The target is the anti-anti-sigma regulatory factor (antagonist of anti-sigma factor) from Hahella.

Target sequence: MSIDSQHDPEQNRLTLNGELTIYCAAEAKAPLLEHKDIDIDLSQLTELDGAGLQLLILAKRDRGARLVNASEAVNKVFSLTGLADMLE

Starting nanobody, numbered sequentially along the chain: QVQLQESGGGLVQAGGSLRLSCTYSGQTFSLFSMGWFRQAPGKERETVATILLIIDKPQYADAVKGRFTISRDNAKDTVYLEMNSLKPEDTAVYYCASQRLSQPIGEYTNWGQGTQVTVSS

All structures and binding effects here are computed rather than measured.

## Step 1: positions 54, 101 and 105

How do the binder mutations I to L at position 54, L to Y at 101 and I to Q at 105 affect complex formation?

It is predicted to be strongly disfavoured. In the template, the best design so far, I54 rests on target Q54, L101 on target G50, A51 and Q54, and I105 on target D49, V77 and T81. The variant has no reliable pose, and the mutations' effects cannot be separated.

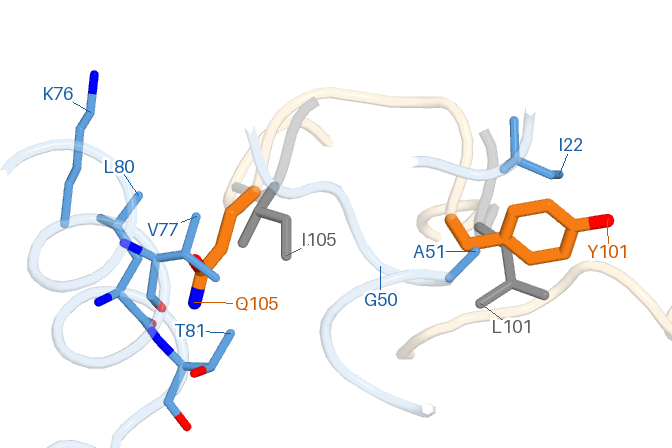
L to Y at 101 and I to Q at 105, overlaid on the earlier pose near target G50, A51 and V77, with old side chains gray, new ones orange and target residues blue. Dashes in these pictures mark polar contacts in a single prediction; the discussion ignores those that don't recur across predictions.

## Step 2: position 57

Can I order K to G at position 57 without worrying about losing binding?

No, predicted binding drops sharply. Binder K57 lies against target L83, probably using its hydrocarbon stem. Glycine removes that surface and loosens the backbone, and either could explain the uncertain pose.

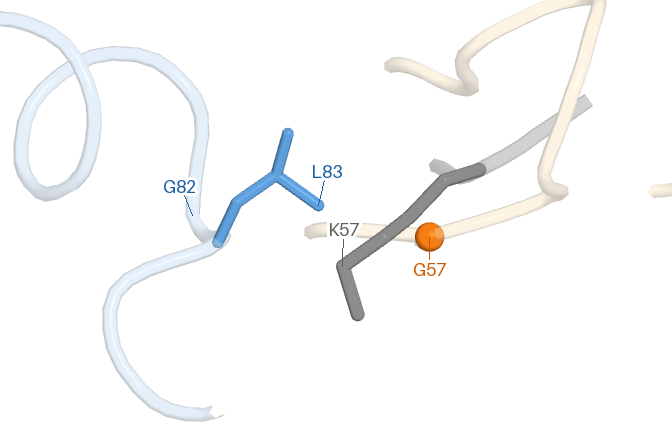
K to G at 57, near target G82 and L83.

## Step 3: positions 52, 57 and 101

What consequence do L to I at position 52, K to Y at 57 and L to S at 101 have for binding?

Predicted binding becomes much weaker. Binder L52 and K57 both meet target L83, while L101 covers target G50, A51 and Q54. Serine offers less nonpolar cover, but without a dependable pose no single cause emerges.

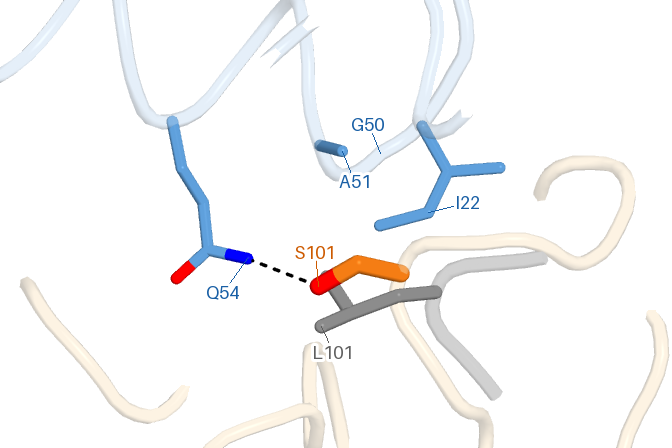
L to S at 101, near target I22, G50, A51 and Q54.

## Step 4: position 105

True or false: with I to Y at position 105, the binder no longer binds as well as the template?

True, it is predicted to bind less well. Binder I105 sits against target D49, V77 and T81. A long aromatic side chain may fit poorly there, though the variant cannot be placed with confidence.

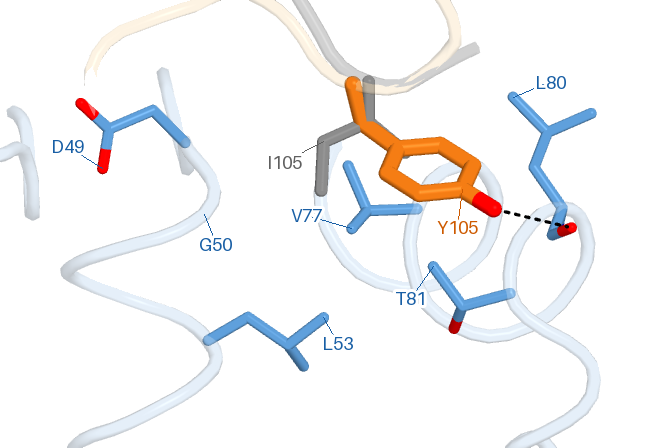
I to Y at 105, near target D49, V77 and T81.

## Step 5: position 101

How does L to V at position 101 affect complex formation?

It is predicted to be about unchanged, so the template keeps leucine. Valine gives up the contact with target Q54 but still covers target G50 and A51, forming backbone-to-backbone hydrogen bonds with them. A smaller aliphatic residue seems sufficient here.

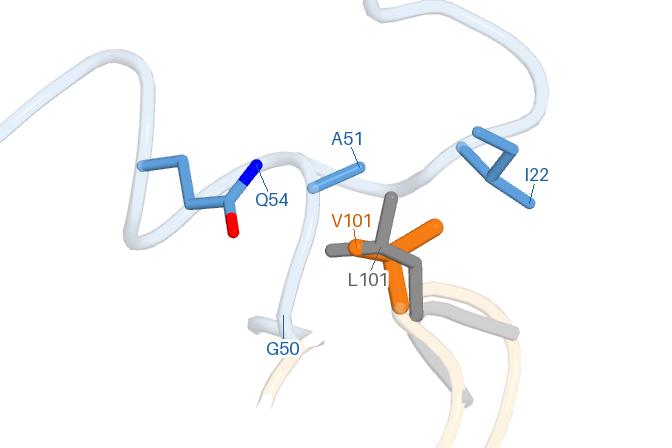
L to V at 101, near target G50, A51 and Q54.

## Step 6: position 103

Can I order Q to G at position 103 without risking binding?

Yes, binding is predicted to improve, and this becomes the template. Binder Q103 has no lasting target contact, glycine only grazes target D49, and binder I105 loses target T81. The contacts do not explain the gain; glycine may let CDR3 bend more comfortably.

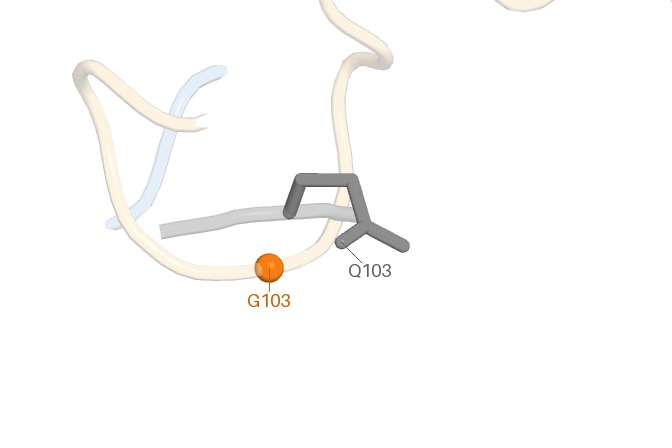
Q to G at 103, with no target residue close enough to draw.

## Step 7: position 57

What does K to Y at position 57 do to binding on its own?

Predicted binding becomes much weaker. A rigid ring replaces the flexible lysine lying on target L83, and no convincing pose results. In this template, the ring may be hard to accommodate.

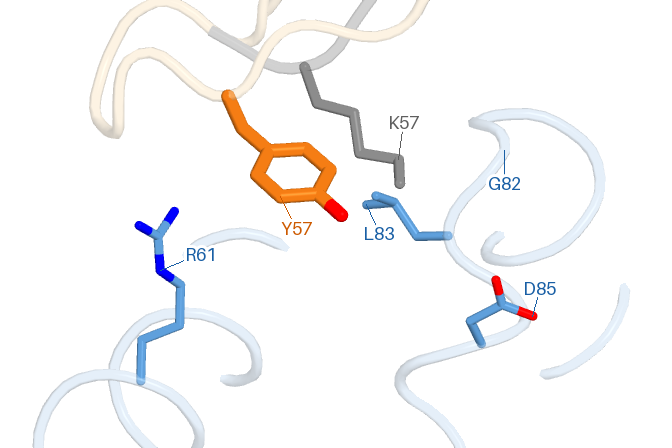
K to Y at 57, near target R61, L83 and D85.

## Step 8: positions 55, 59 and 102

True or false: I to Y at position 55, Q to Y at 59 and S to R at 102 leave the binder binding less well?

True, and the predicted loss is large. Binder I55 brushes target I57, R61 and L83, Q59 hydrogen-bonds to the target backbone at L80, T81 and G82, and S102 meets target I22. All the replacements are bulkier, so crowding is plausible, but the pose is unresolved.

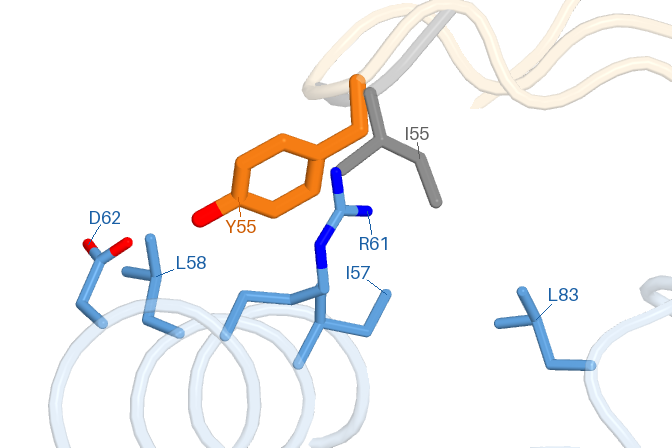
I to Y at 55, near target I57, L58 and R61.

## Step 9: positions 32, 57 and 100

How do F to W at position 32, K to Y at 57 and R to D at 100 affect complex formation?

It is predicted to be favoured, and all three enter the template. Binder W32 keeps phenylalanine's contacts with target G50 and L53, drops T81, and adds a backbone hydrogen bond to target Q54. Binder Y57 extends lysine's contact with target L83 to I57 and M86, a nonpolar patch suited to a ring. Position 100 has no steady contact before or after.

The neighbours shift too. Binder L52 moves from target L83 to Q54, and binder I54 gains target A51 and a backbone hydrogen bond to Q54. Hydrogen bonds from binder Q59 and L101 to the backbones of target L80 and G50, respectively, disappear. Since tyrosine alone fares badly in step 7, its value appears to depend on one or both accompanying mutations.

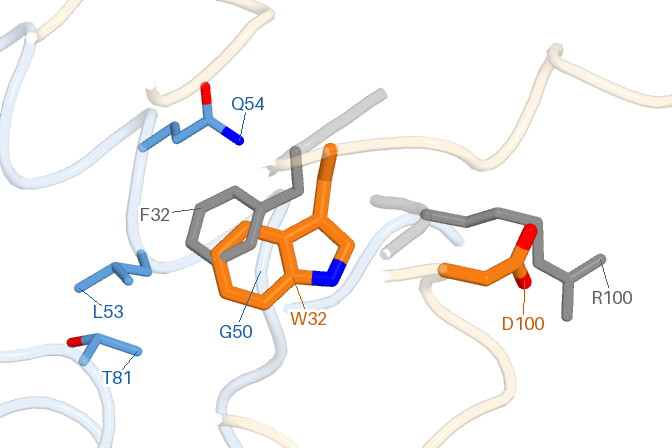
F to W at 32 and R to D at 100, with target G50, L53, Q54 and T81.

## Step 10: position 105

Is I to H at position 105 safe to order without losing binding?

No, binding is expected to fall steeply. Binder I105 now touches target D49 and V77. Histidine's flat, polar ring probably suits the valine less well, although there is no trustworthy pose to inspect.

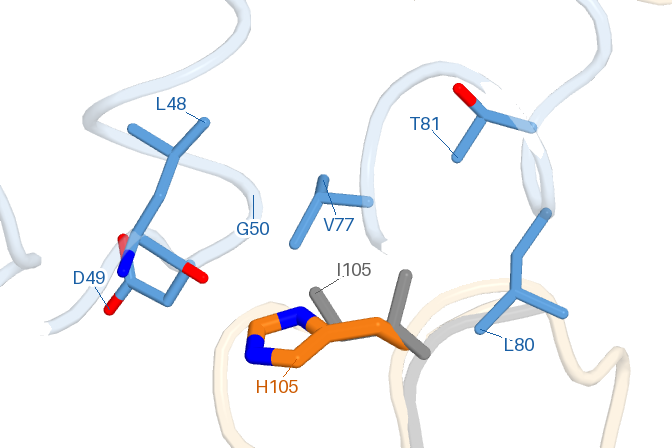
I to H at 105, near target D49, G50 and V77.

## Step 11: position 105

What consequence does I to L at position 105 have for binding?

Predicted binding becomes much weaker, with no settled pose. Leucine matches isoleucine in size and nonpolar character but branches farther from the backbone. That suggests the fit against target D49 and V77 depends on exact shape.

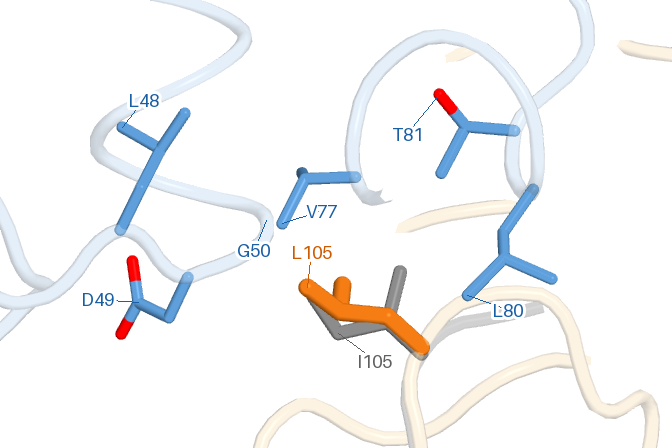
I to L at 105, near target D49, V77 and L80.

## Step 12: position 55

True or false: with I to L at position 55, the binder falls short of the template?

True, it is predicted to bind far less well. Leucine retains the packing against target Q54, I57 and L58 and the backbone hydrogen bond to Q54. However, the bond to target R61 goes, and binder I54 loses target A51. Isoleucine's branching may hold CDR2 in a better shape.

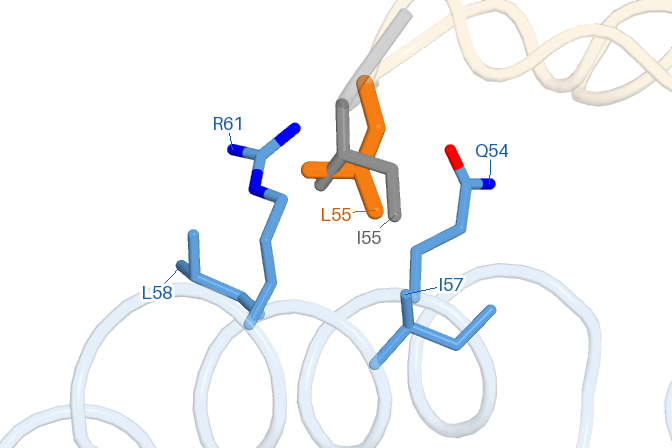
I to L at 55, near target Q54, I57, L58 and R61.

## Step 13: positions 53, 54 and 57

How do L to K at position 53, I to Y at 54 and Y to R at 57 affect complex formation?

It is predicted to be strongly disfavoured. Binder R57 keeps target L83 and forms a salt bridge with D85, but gives up I57 and M86. Binder position 53 loses its faint touch on target Q54, and Y54 loses target A51 and merely skims Q54. Backbone hydrogen bonds from binder positions 32, 54 and 55 to target Q54 vanish, as does binder L52's packing there. The salt bridge apparently cannot offset these losses.

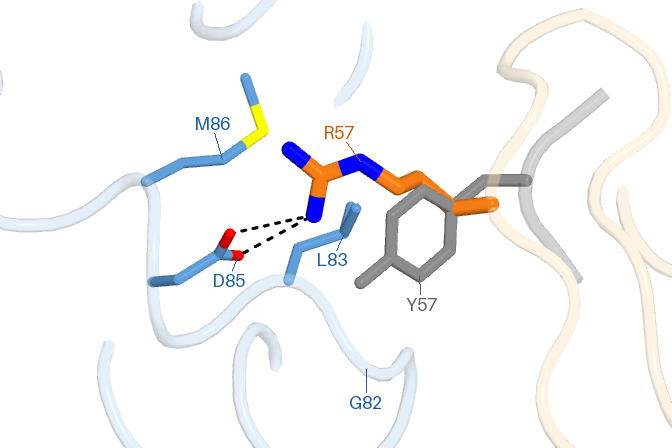
Y to R at 57, with the old binder overlaid on the new pose near target L83, D85 and M86.

## Step 14: positions 32, 53 and 103

Can I order W to F at position 32, L to G at 53 and G to T at 103 and expect binding to hold?

No, predicted binding drops heavily, and the pose is uncertain. Binder W32 covers target G50 and L53 and bonds to Q54, whereas binder L53 and G103 have little or no contact. A smaller ring or altered loop shapes could be responsible.

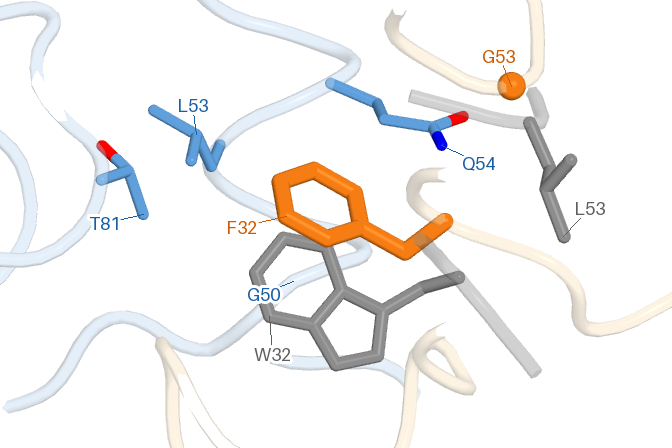
W to F at 32 and L to G at 53, with target G50, L53, Q54 and T81.

## Step 15: position 54

What does I to F at position 54 mean for binding?

Predicted binding becomes stronger, and the template takes phenylalanine. Like isoleucine, it lies on target A51 and Q54 and makes a backbone hydrogen bond to Q54. With the same partners, the gain may come from a broad ring covering this helix surface more fully.

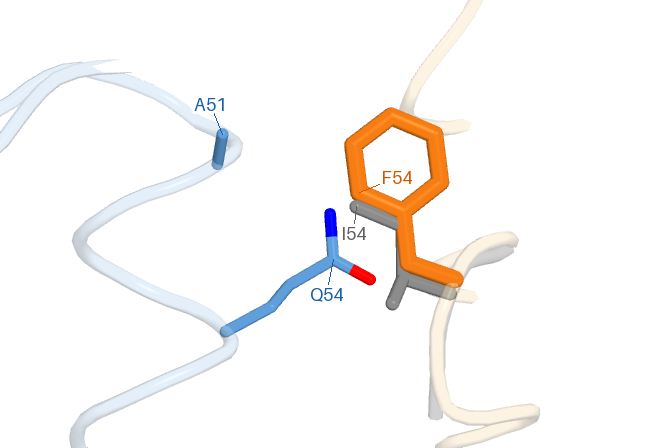
I to F at 54, near target A51 and Q54.

## Step 16: position 54

True or false: F to P at position 54 makes the binder bind less well?

True, by a wide predicted margin, and no credible pose remains. Proline removes the ring lying on target A51 and Q54. It also constrains the loop and lacks a backbone NH, which could disrupt hydrogen bonding to target Q54.

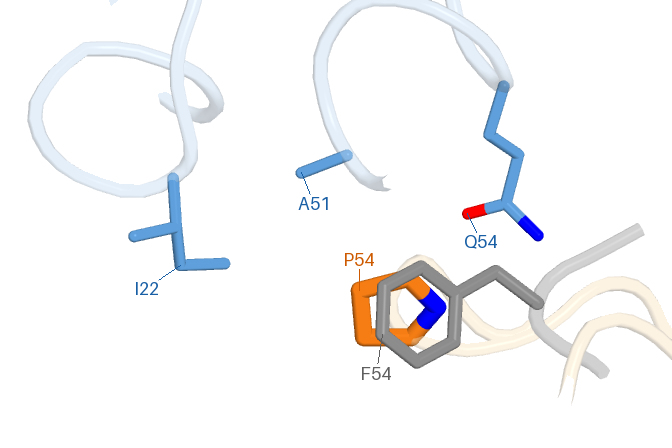
F to P at 54, near target I22, A51 and Q54.

## Step 17: positions 52, 57 and 59

How do L to I at position 52, Y to L at 57 and Q to D at 59 affect complex formation?

It is predicted to be strongly disfavoured. Binder L52 meets target Q54, Y57 covers target I57 and M86, and Q59 rests on target L83 while hydrogen-bonding to the backbone of T81. Aspartate's side chain cannot ordinarily donate such a bond, but the doubtful pose leaves the cause open.

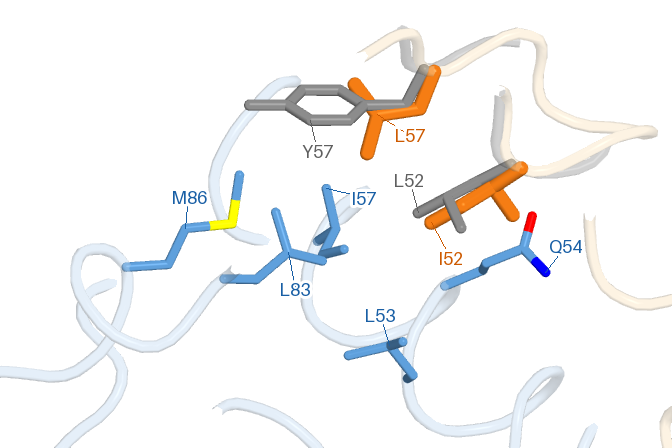
Y to L at 57 and L to I at 52, overlaid on the earlier pose near target Q54, I57, L83 and M86.

## Step 18: positions 52, 105 and 106

Can I order L to I at position 52, I to M at 105 and G to Q at 106 without losing binding?

No, a large drop is predicted. These mutations reshape the side chains meeting target Q54, D49 and V77, and add bulk where binder G106 grazes target L80. With no firm pose, none can be singled out.

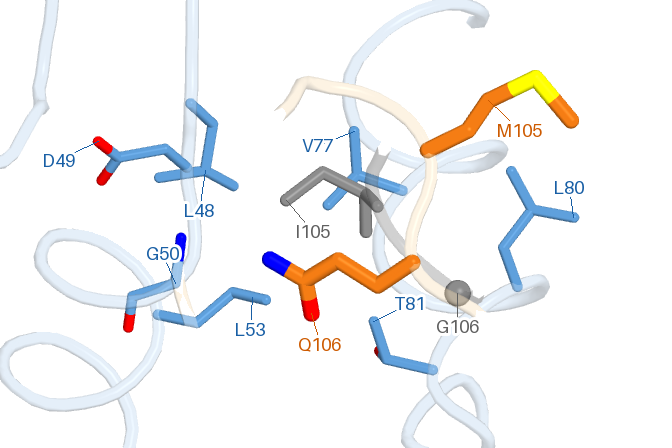
I to M at 105 and G to Q at 106, near target D49, V77 and L80.

## Step 19: position 57

What consequence does Y to I at position 57 have for binding?

Predicted binding becomes much weaker. Tyrosine reaches target I57 and M86, while isoleucine loses both and rests on target R61 instead. Being nonpolar seems insufficient without the ring's reach.

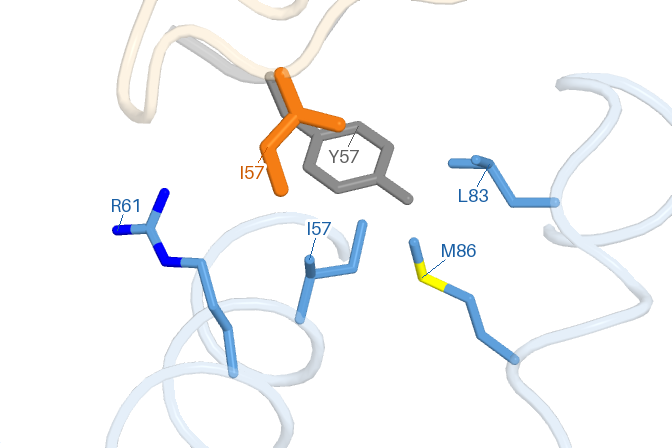
Y to I at 57, near target I57, R61, L83 and M86.

## What does this target want from a binder?

The best design, from step 15, carries W32, F54, Y57, D100 and G103. It has a confidently modelled interface and is predicted to bind far better than the start.

Final sequence: QVQLQESGGGLVQAGGSLRLSCTYSGQTFSLWSMGWFRQAPGKERETVATILLFIDYPQYADAVKGRFTISRDNAKDTVYLEMNSLKPEDTAVYYCASQDLSGPIGEYTNWGQGTQVTVSS

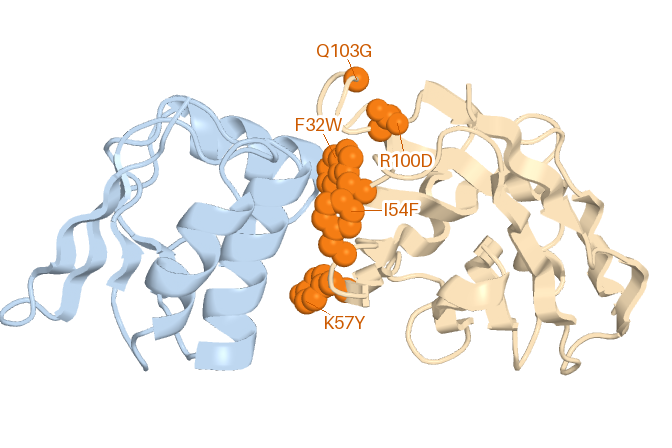
The final complex, with the target pale blue, the binder pale orange and side chains that differ from the start as orange spheres.

The predictions favour aromatic and aliphatic cover along the target helix from G50 to R61, with backbone hydrogen bonds from binder positions 32, 54 and 55 converging on target Q54. Binder W32 covers target G50, L53 and T81, L52 meets Q54, F54 covers A51 and Q54, and I55 meets Q54, I57 and L58 while bonding to R61. Binder Y57 reaches target I57 and M86, but is favoured only alongside W32 and D100, whose separate contributions are unknown. Binder Q59 supplies a polar link to the backbone of target T81.

In CDR3, the predictions favour a modest aliphatic residue at 101 over target G50 and A51, glycine at 103, and specifically isoleucine at 105 against target D49 and V77. They argue against proline at 54, leucine at 55, glycine or isoleucine at 57, and tyrosine, histidine or leucine at 105. Even swapping isoleucine for leucine can be costly in these models, so shape appears to matter as much as nonpolar character.